The starting design is an antibody Fv modelled against a kringle domain of human hepatocyte growth factor.

Target: CIQGQGEGYRGTVNTIWNGIPCQRWDSQYPHEHDMTPENFKCKDLRENYCRNPDGSESPWCFTTDPNIRVGYCSQIPNC

Starting design: VH: QVQLVQSGAEVKKPGASVKVSCKASGYTFIRNNMHWVRQAPGQGLEWMGYIIIEPDKAKYNEKFKGKATMTSDTSASTAYMELSSLRSDDTAVYYCARSDMWDYILDYWGQGTTVTVSS VL: DIVMTQSPSTLSASVGDRVTITCKASQSVYKDLAWYQQKPGKAPKLLISDASNLQSGVPSRFSGSGSGTEFTLTISSLQPDDFATYFCQQTRRTPLTFGQGTKLEIK

Co-folded model of the target and the binder:
Amino acid sequence: CIQGQGEGYRGTVNTIWNGIPCQRWDSQYPHEHDMTPENFKCKDLRENYCRNPDGSESPWCFTTDPNIRVGYCSQIPNC
Amino acid sequence: QVQLVQSGAEVKKPGASVKVSCKASGYTFIRNNMHWVRQAPGQGLEWMGYIIIEPDKAKYNEKFKGKATMTSDTSASTAYMELSSLRSDDTAVYYCARSDMWDYILDYWGQGTTVTVSS
Amino acid sequence: DIVMTQSPSTLSASVGDRVTITCKASQSVYKDLAWYQQKPGKAPKLLISDASNLQSGVPSRFSGSGSGTEFTLTISSLQPDDFATYFCQQTRRTPLTFGQGTKLEIK
Repeated sequence: CIQGQGEGYRGTVNTIWNGIPCQRWDSQYPHEHDMTPENFKCKDLRENYCRNPDGSESPWCFTTDPNIRVGYCSQIPNC
Repeated sequence: QVQLVQSGAEVKKPGASVKVSCKASGYTFIRNNMHWVRQAPGQGLEWMGYIIIEPDKAKYNEKFKGKATMTSDTSASTAYMELSSLRSDDTAVYYCARSDMWDYILDYWGQGTTVTVSS
Repeated sequence: DIVMTQSPSTLSASVGDRVTITCKASQSVYKDLAWYQQKPGKAPKLLISDASNLQSGVPSRFSGSGSGTEFTLTISSLQPDDFATYFCQQTRRTPLTFGQGTKLEIK
């Protein structure tokens, strides 16, 4: 579950709100980005799990759909 | 209200350097990236690179590596860009602009700083 | 590098006209395209993100469409405030690149 904006979320939900699978944080395909585990070591950017490393409104991820760069994981319930 | 306020116009001679500042307000400074874009007189826009404020890491357009150095001061909510070994073709307006850390969309821009390099 | 090419370079139009500006990418950028408006002596202003998402505070007469390599910005009924230079920008890959601009002038 999410407390606040989910900056502390460490669960394993790996799809955005509409079911599209998340891109892995250590991958640059399909989307190039700098939110990598190497650059953000204390943010638990493991696998393709939804996270909030930047203080957004809720946990999010880059998506595996090349037409949709990012999506919120708003299906994760509040605590 | 998000606002980016840049330092004033600069006139420099060739070979000098200049450091342009961009002071941010109205948002949490470390939660966005700061980009720099130049516009030579009568020309279009050219992306120079950006800095990730925390963990303080810059990424440059290859064209400007060695020319531009991008830094920030989190305590002052200010980003900087230094241009070294100035030449006349460095004459341009230099804009700071912010993006989210997760995209490259430039949603707020500073007013621009005119740098003129003349002999 | 992804080259962005705008057409036309200059467009003359009258208040009330429907105008369309085209932006073409040298390779697919999917939907990663932004449009900016710049008035003389001013910084660019973001109008549209992700090809079609209108920014808050931007009049609804502005719209964007397209994907892949071809994109359009449309102003459905031109107003006096709309005379400016318009830039597209691909946001897909670094280095980020802009189109050369389209200057929209009063006829």

All structures and binding outcomes here are computer predictions, not measurements. Numbering is sequential along each chain. Antibody residues are marked heavy or light, and the rest are the target's.

Heavy W102 rests against W60, F62 and V70, while heavy M101 covers M35 and F40. The second heavy-chain binding loop lies along D34, N39 and F40, and the light chain meets P30, H31, E32 and P66.

Is a variant with heavy P55I, heavy W102Y and light T94R predicted to bind more tightly than the start? Heavy P55 touches N39 and F40, heavy W102 sits on the W60 patch, and light T94 hydrogen-bonds to E32.

Result: Yes, far more tightly, by prediction, and it becomes the current lead. Both new heavy residues keep the old contacts, light R94 forms salt bridges with E32 and D34, heavy E54 reaches F40 and K43, and heavy R31 meets D54. No single substitution can take the credit.

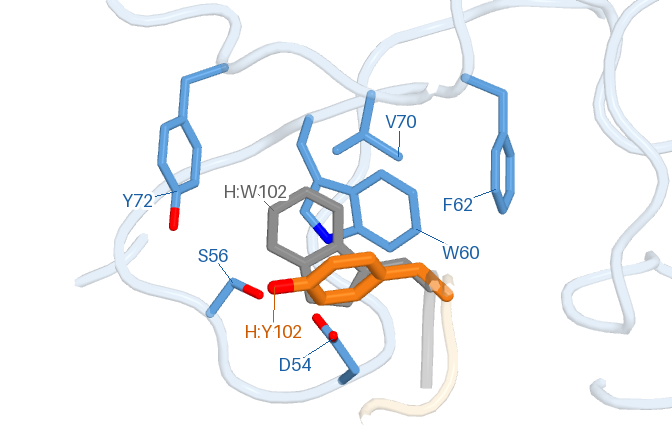
Heavy W102Y near W60, F62 and V70, with the old side chain gray, the new one orange and target residues blue. Throughout, dashed lines are the polar contacts of just the one model drawn; a bond that most other predictions lack is treated as absent in the text.

Would light R94N, replacing the arginine that pairs with E32 and D34, hurt predicted binding?

Result: No, it is predicted to help slightly, and it carries forward. Light N94 only grazes E32, but light R93 now pairs with that glutamate, which may compensate.

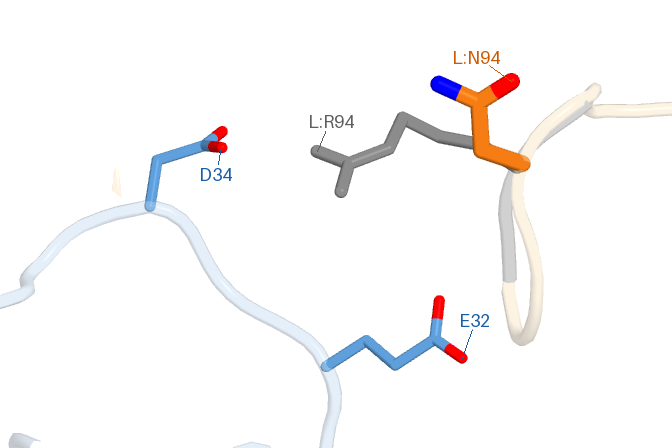
Light R94N beside E32 and D34.

What is the expected affinity change for heavy T28I, heavy D100K and light K31R? Neither heavy residue holds a steady target contact, while light K31 leans on N67.

Result: A slight predicted increase, making this the current lead. Light R31 still meets N67 and the heavy positions remain unengaged, so the contacts don't explain the gain.

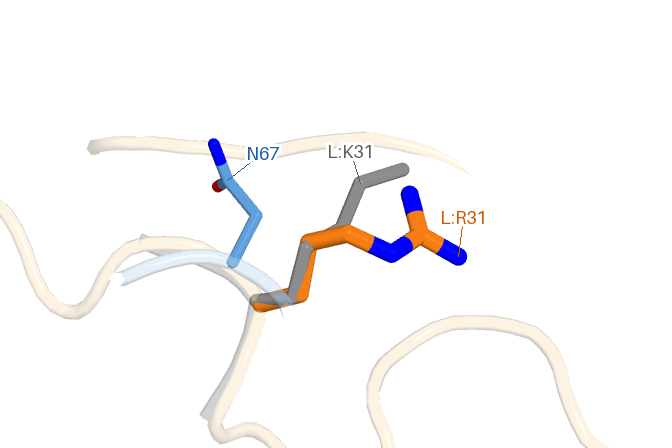
Light K31R next to N67.

True or false: heavy I52Y, at an isoleucine resting on D34, would boost computed affinity.

Result: False; predicted affinity drops sharply. The tyrosine touches D34 and F40, and heavy Y104 gains a hydrogen bond to D34, but heavy Y50 loses its packing there. The larger ring may crowd its neighbours.

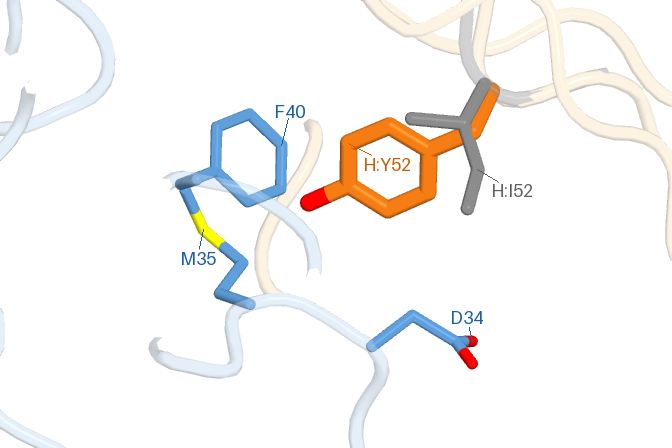
Heavy I52Y with D34, M35 and F40.

Say we introduce heavy I55V, heavy D103G and light N94T. Heavy I55 touches N39 and F40, heavy D103 skims R69, and light N94 grazes E32. Gain, loss or no real change?

Result: No real change is predicted, so the current lead stays. Light T94 hydrogen-bonds to E32, but light R93 loses its salt bridge and heavy V55 keeps only F40. These shifts may cancel.

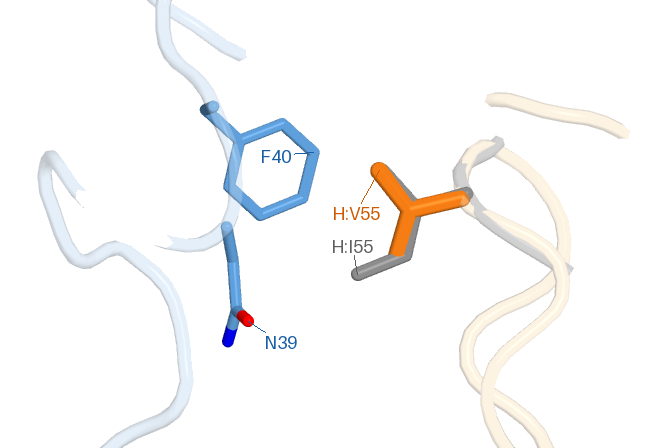
Heavy I55V beside N39 and F40.

Is a variant with heavy I55H, heavy Y102W and light R92W predicted to bind more tightly than the current lead? Heavy I55 contacts N39 and F40, heavy Y102 covers the W60 patch, and light R92 hydrogen-bonds to the backbone of P30 and P66.

Result: No, it is modelled as binding far less tightly. Heavy H55 hydrogen-bonds to N39 but leaves F40, and heavy W102 adds D54 and S56. Light W92 lies against P30 with neither backbone bond, a plausible cost, though not an isolated one.

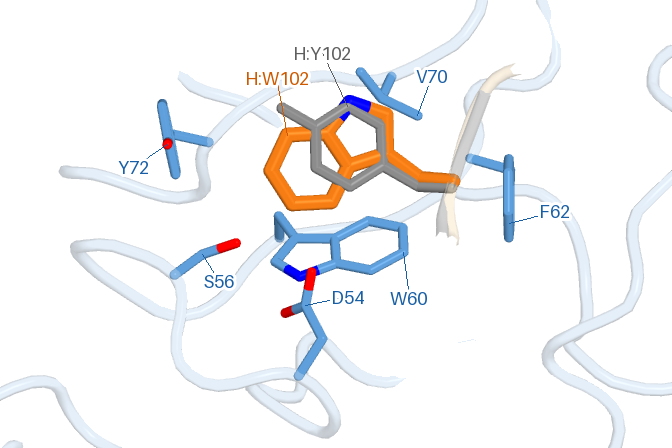
Heavy Y102W among D54, S56, W60, F62 and V70.

Would heavy R31Y, at an arginine lying against D54, be expected to hurt binding?

Result: No, the prediction shows no real effect, and the current lead stands. The tyrosine touches D54 and G55, while heavy M101 slips off D54. A positive charge seems dispensable here.

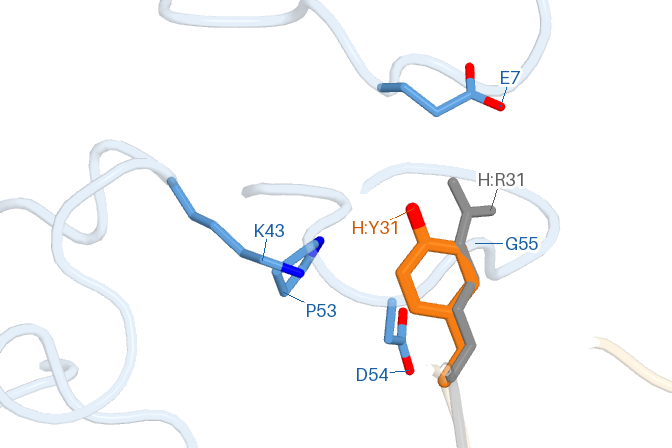
Heavy R31Y near P53, D54 and G55.

What affinity change is expected from heavy Y102D, light R31H and light R92L? The outgoing residues contact the W60 patch, N67, and the backbone of P30 and P66, respectively.

Result: A large predicted decrease. Heavy D102 stays on the hydrophobic patch but brings a negative charge close to D54. Light H31 adds a hydrogen bond to N67, while light L92 loses both backbone bonds. Charge repulsion and those missing bonds could each contribute.

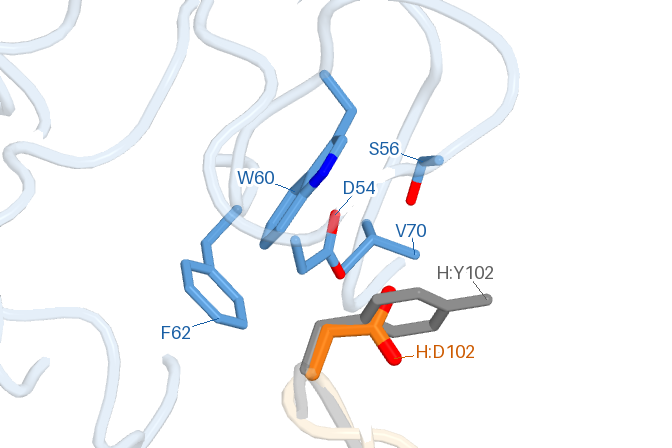
Heavy Y102D with D54, W60, F62 and V70.

True or false: heavy I55V, heavy Y102W and heavy D103G would boost predicted affinity. The isoleucine meets N39 and F40, the tyrosine covers the W60 patch, and the aspartate brushes R69.

Result: False; computed affinity dips slightly. Heavy V55 loses N39, heavy M101 loses D54, and heavy W102 keeps the tyrosine's contacts. The other two substitutions appeared in a neutral variant, hinting at a mild preference for tyrosine, although that variant also changed light N94.

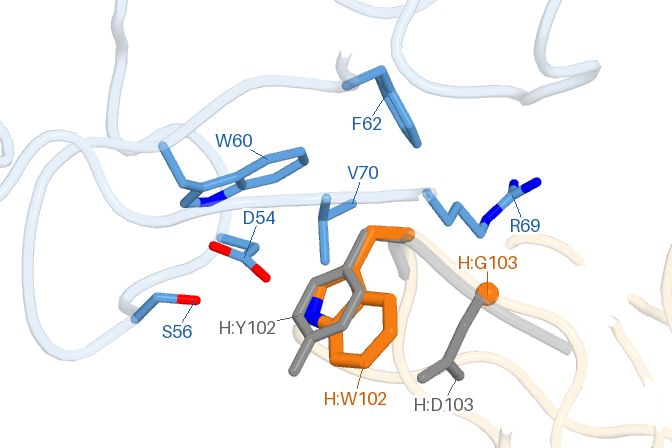
Heavy Y102W and heavy D103G near W60, F62, R69 and V70.

Say we make heavy K57Y, light Y30I and light R93K. Heavy K57 hydrogen-bonds to N39, light Y30 rests on P66 and N67, and light R93 pairs with E32. Gain, loss or no real change?

Result: A predicted loss. Both light replacements keep their partners, but heavy Y57 has no lasting target contact, and light R92 loses its bond to P66. The two missing hydrogen bonds may be responsible.

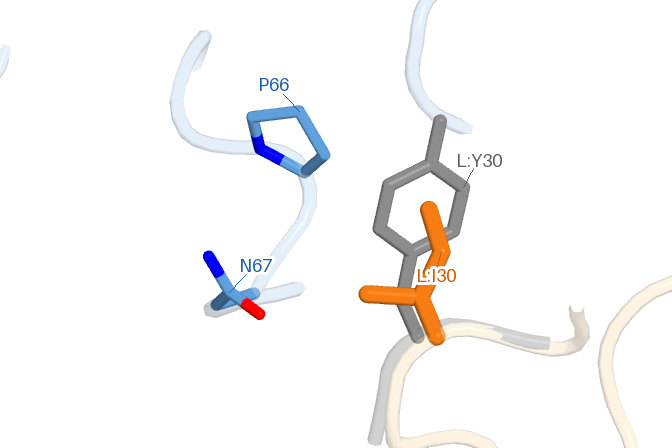
Light Y30I against P66 and N67.

Does light Y30W, enlarging the ring that sits on P66 and N67, make the modelled binding tighter?

Result: No, predicted binding is about as tight, and the current lead is kept. The tryptophan touches only P66. Heavy K57 also loses its bond to N39, suggesting that this bond alone is not decisive.

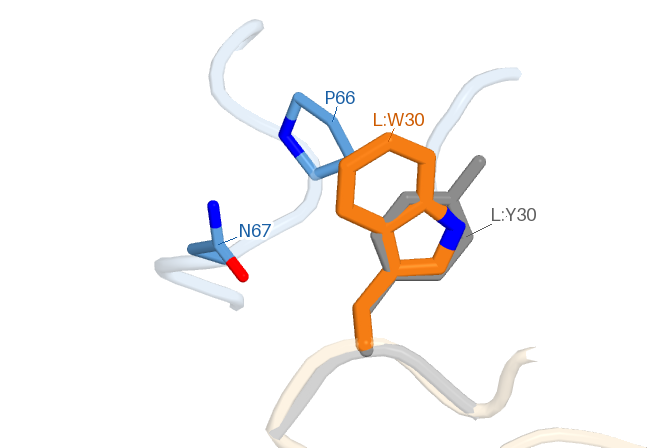
Light Y30W beside P66 and N67.

Would heavy I30T, at a position without a steady target contact, hurt predicted binding?

Result: No, little effect is expected, and it is not carried forward. The threonine is equally unengaged. Heavy M101 drifts from D54 and light R31 from N67, apparently at little cost.

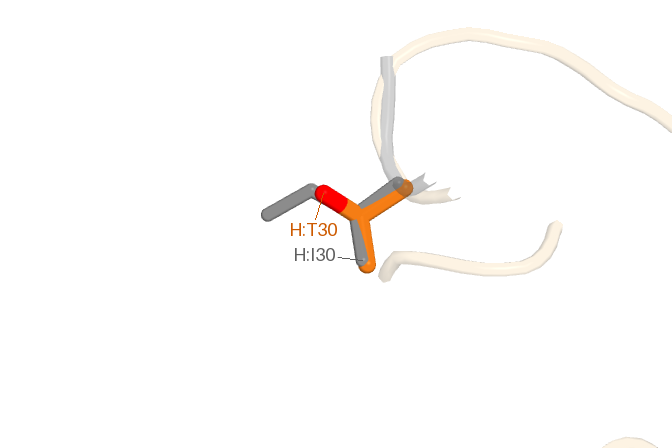
Heavy I30T, with no target residue close enough to draw.

What is the expected affinity change for heavy M101R, where methionine nestles against M35, F40 and D54?

Result: A predicted decrease. The arginine keeps those contacts and hydrogen-bonds to the P53 backbone, but sits near K43, and light R93 loses its salt bridge. A positive charge probably suits this greasy, lysine-flanked spot poorly.

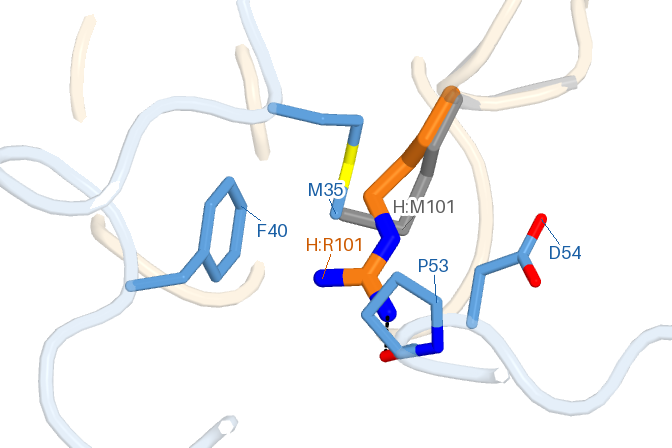
Heavy M101R among M35, F40, P53 and D54.

True or false: heavy E54M, heavy I55Q and heavy K57L would boost computed affinity. The glutamate touches F40 and pairs with K43, the isoleucine meets N39 and F40, and the lysine hydrogen-bonds to N39.

Result: Likely false; predicted affinity probably falls. Heavy M54 shifts to D54, heavy Q55 keeps only F40, and heavy L57 touches N39 without a hydrogen bond. Losing the K43 salt bridge may matter, as may heavy Y102 parting from F62.

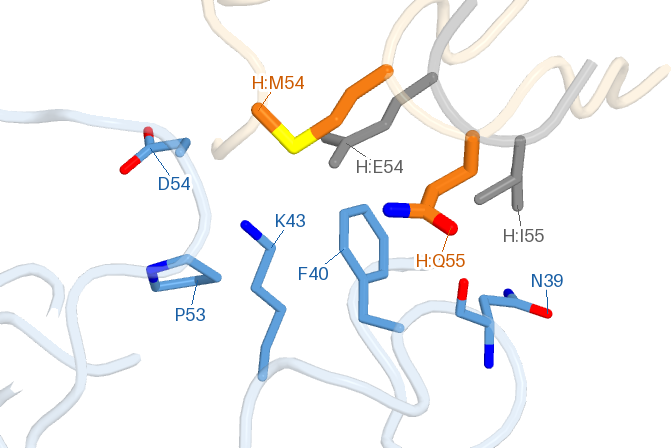
Heavy E54M and heavy I55Q near N39, F40, K43 and D54.

The best design overall is the third variant, predicted to bind far better than the start, with a confidently modelled interface. It carries T28I, P55I, D100K and W102Y in the heavy chain, and K31R and T94N in the light.

Final design: VH: QVQLVQSGAEVKKPGASVKVSCKASGYIFIRNNMHWVRQAPGQGLEWMGYIIIEIDKAKYNEKFKGKATMTSDTSASTAYMELSSLRSDDTAVYYCARSKMYDYILDYWGQGTTVTVSS VL: DIVMTQSPSTLSASVGDRVTITCKASQSVYRDLAWYQQKPGKAPKLLISDASNLQSGVPSRFSGSGSGTEFTLTISSLQPDDFATYFCQQTRRNPLTFGQGTKLEIK

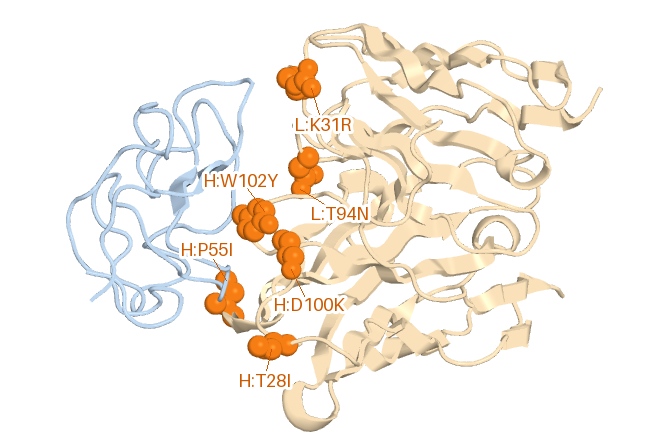
The final complex, with the target pale blue, the binder pale orange and side chains that differ from the start as orange spheres.

For this target, the predictions favor an aromatic residue at heavy 102, perhaps preferably tyrosine, over W60, F62 and V70. Around F40 they favor uncharged, hydrophobic side chains such as heavy M101 and heavy I55, with the compact heavy I52 beside D34. Polar support appears to come from heavy E54 pairing with K43, light R92 bonding to the backbone of P30 and P66, and basic residues at heavy 59 and light 93 facing D34 and E32.

The clearest things to avoid are a bulky tyrosine at heavy 52 and an arginine at heavy 101. Combined substitutions also argue, less directly, against an acid at heavy 102 or a hydrophobic replacement for light R92. Extra salt bridges do not always improve predicted binding: at light 94, a small neutral asparagine does slightly better than arginine.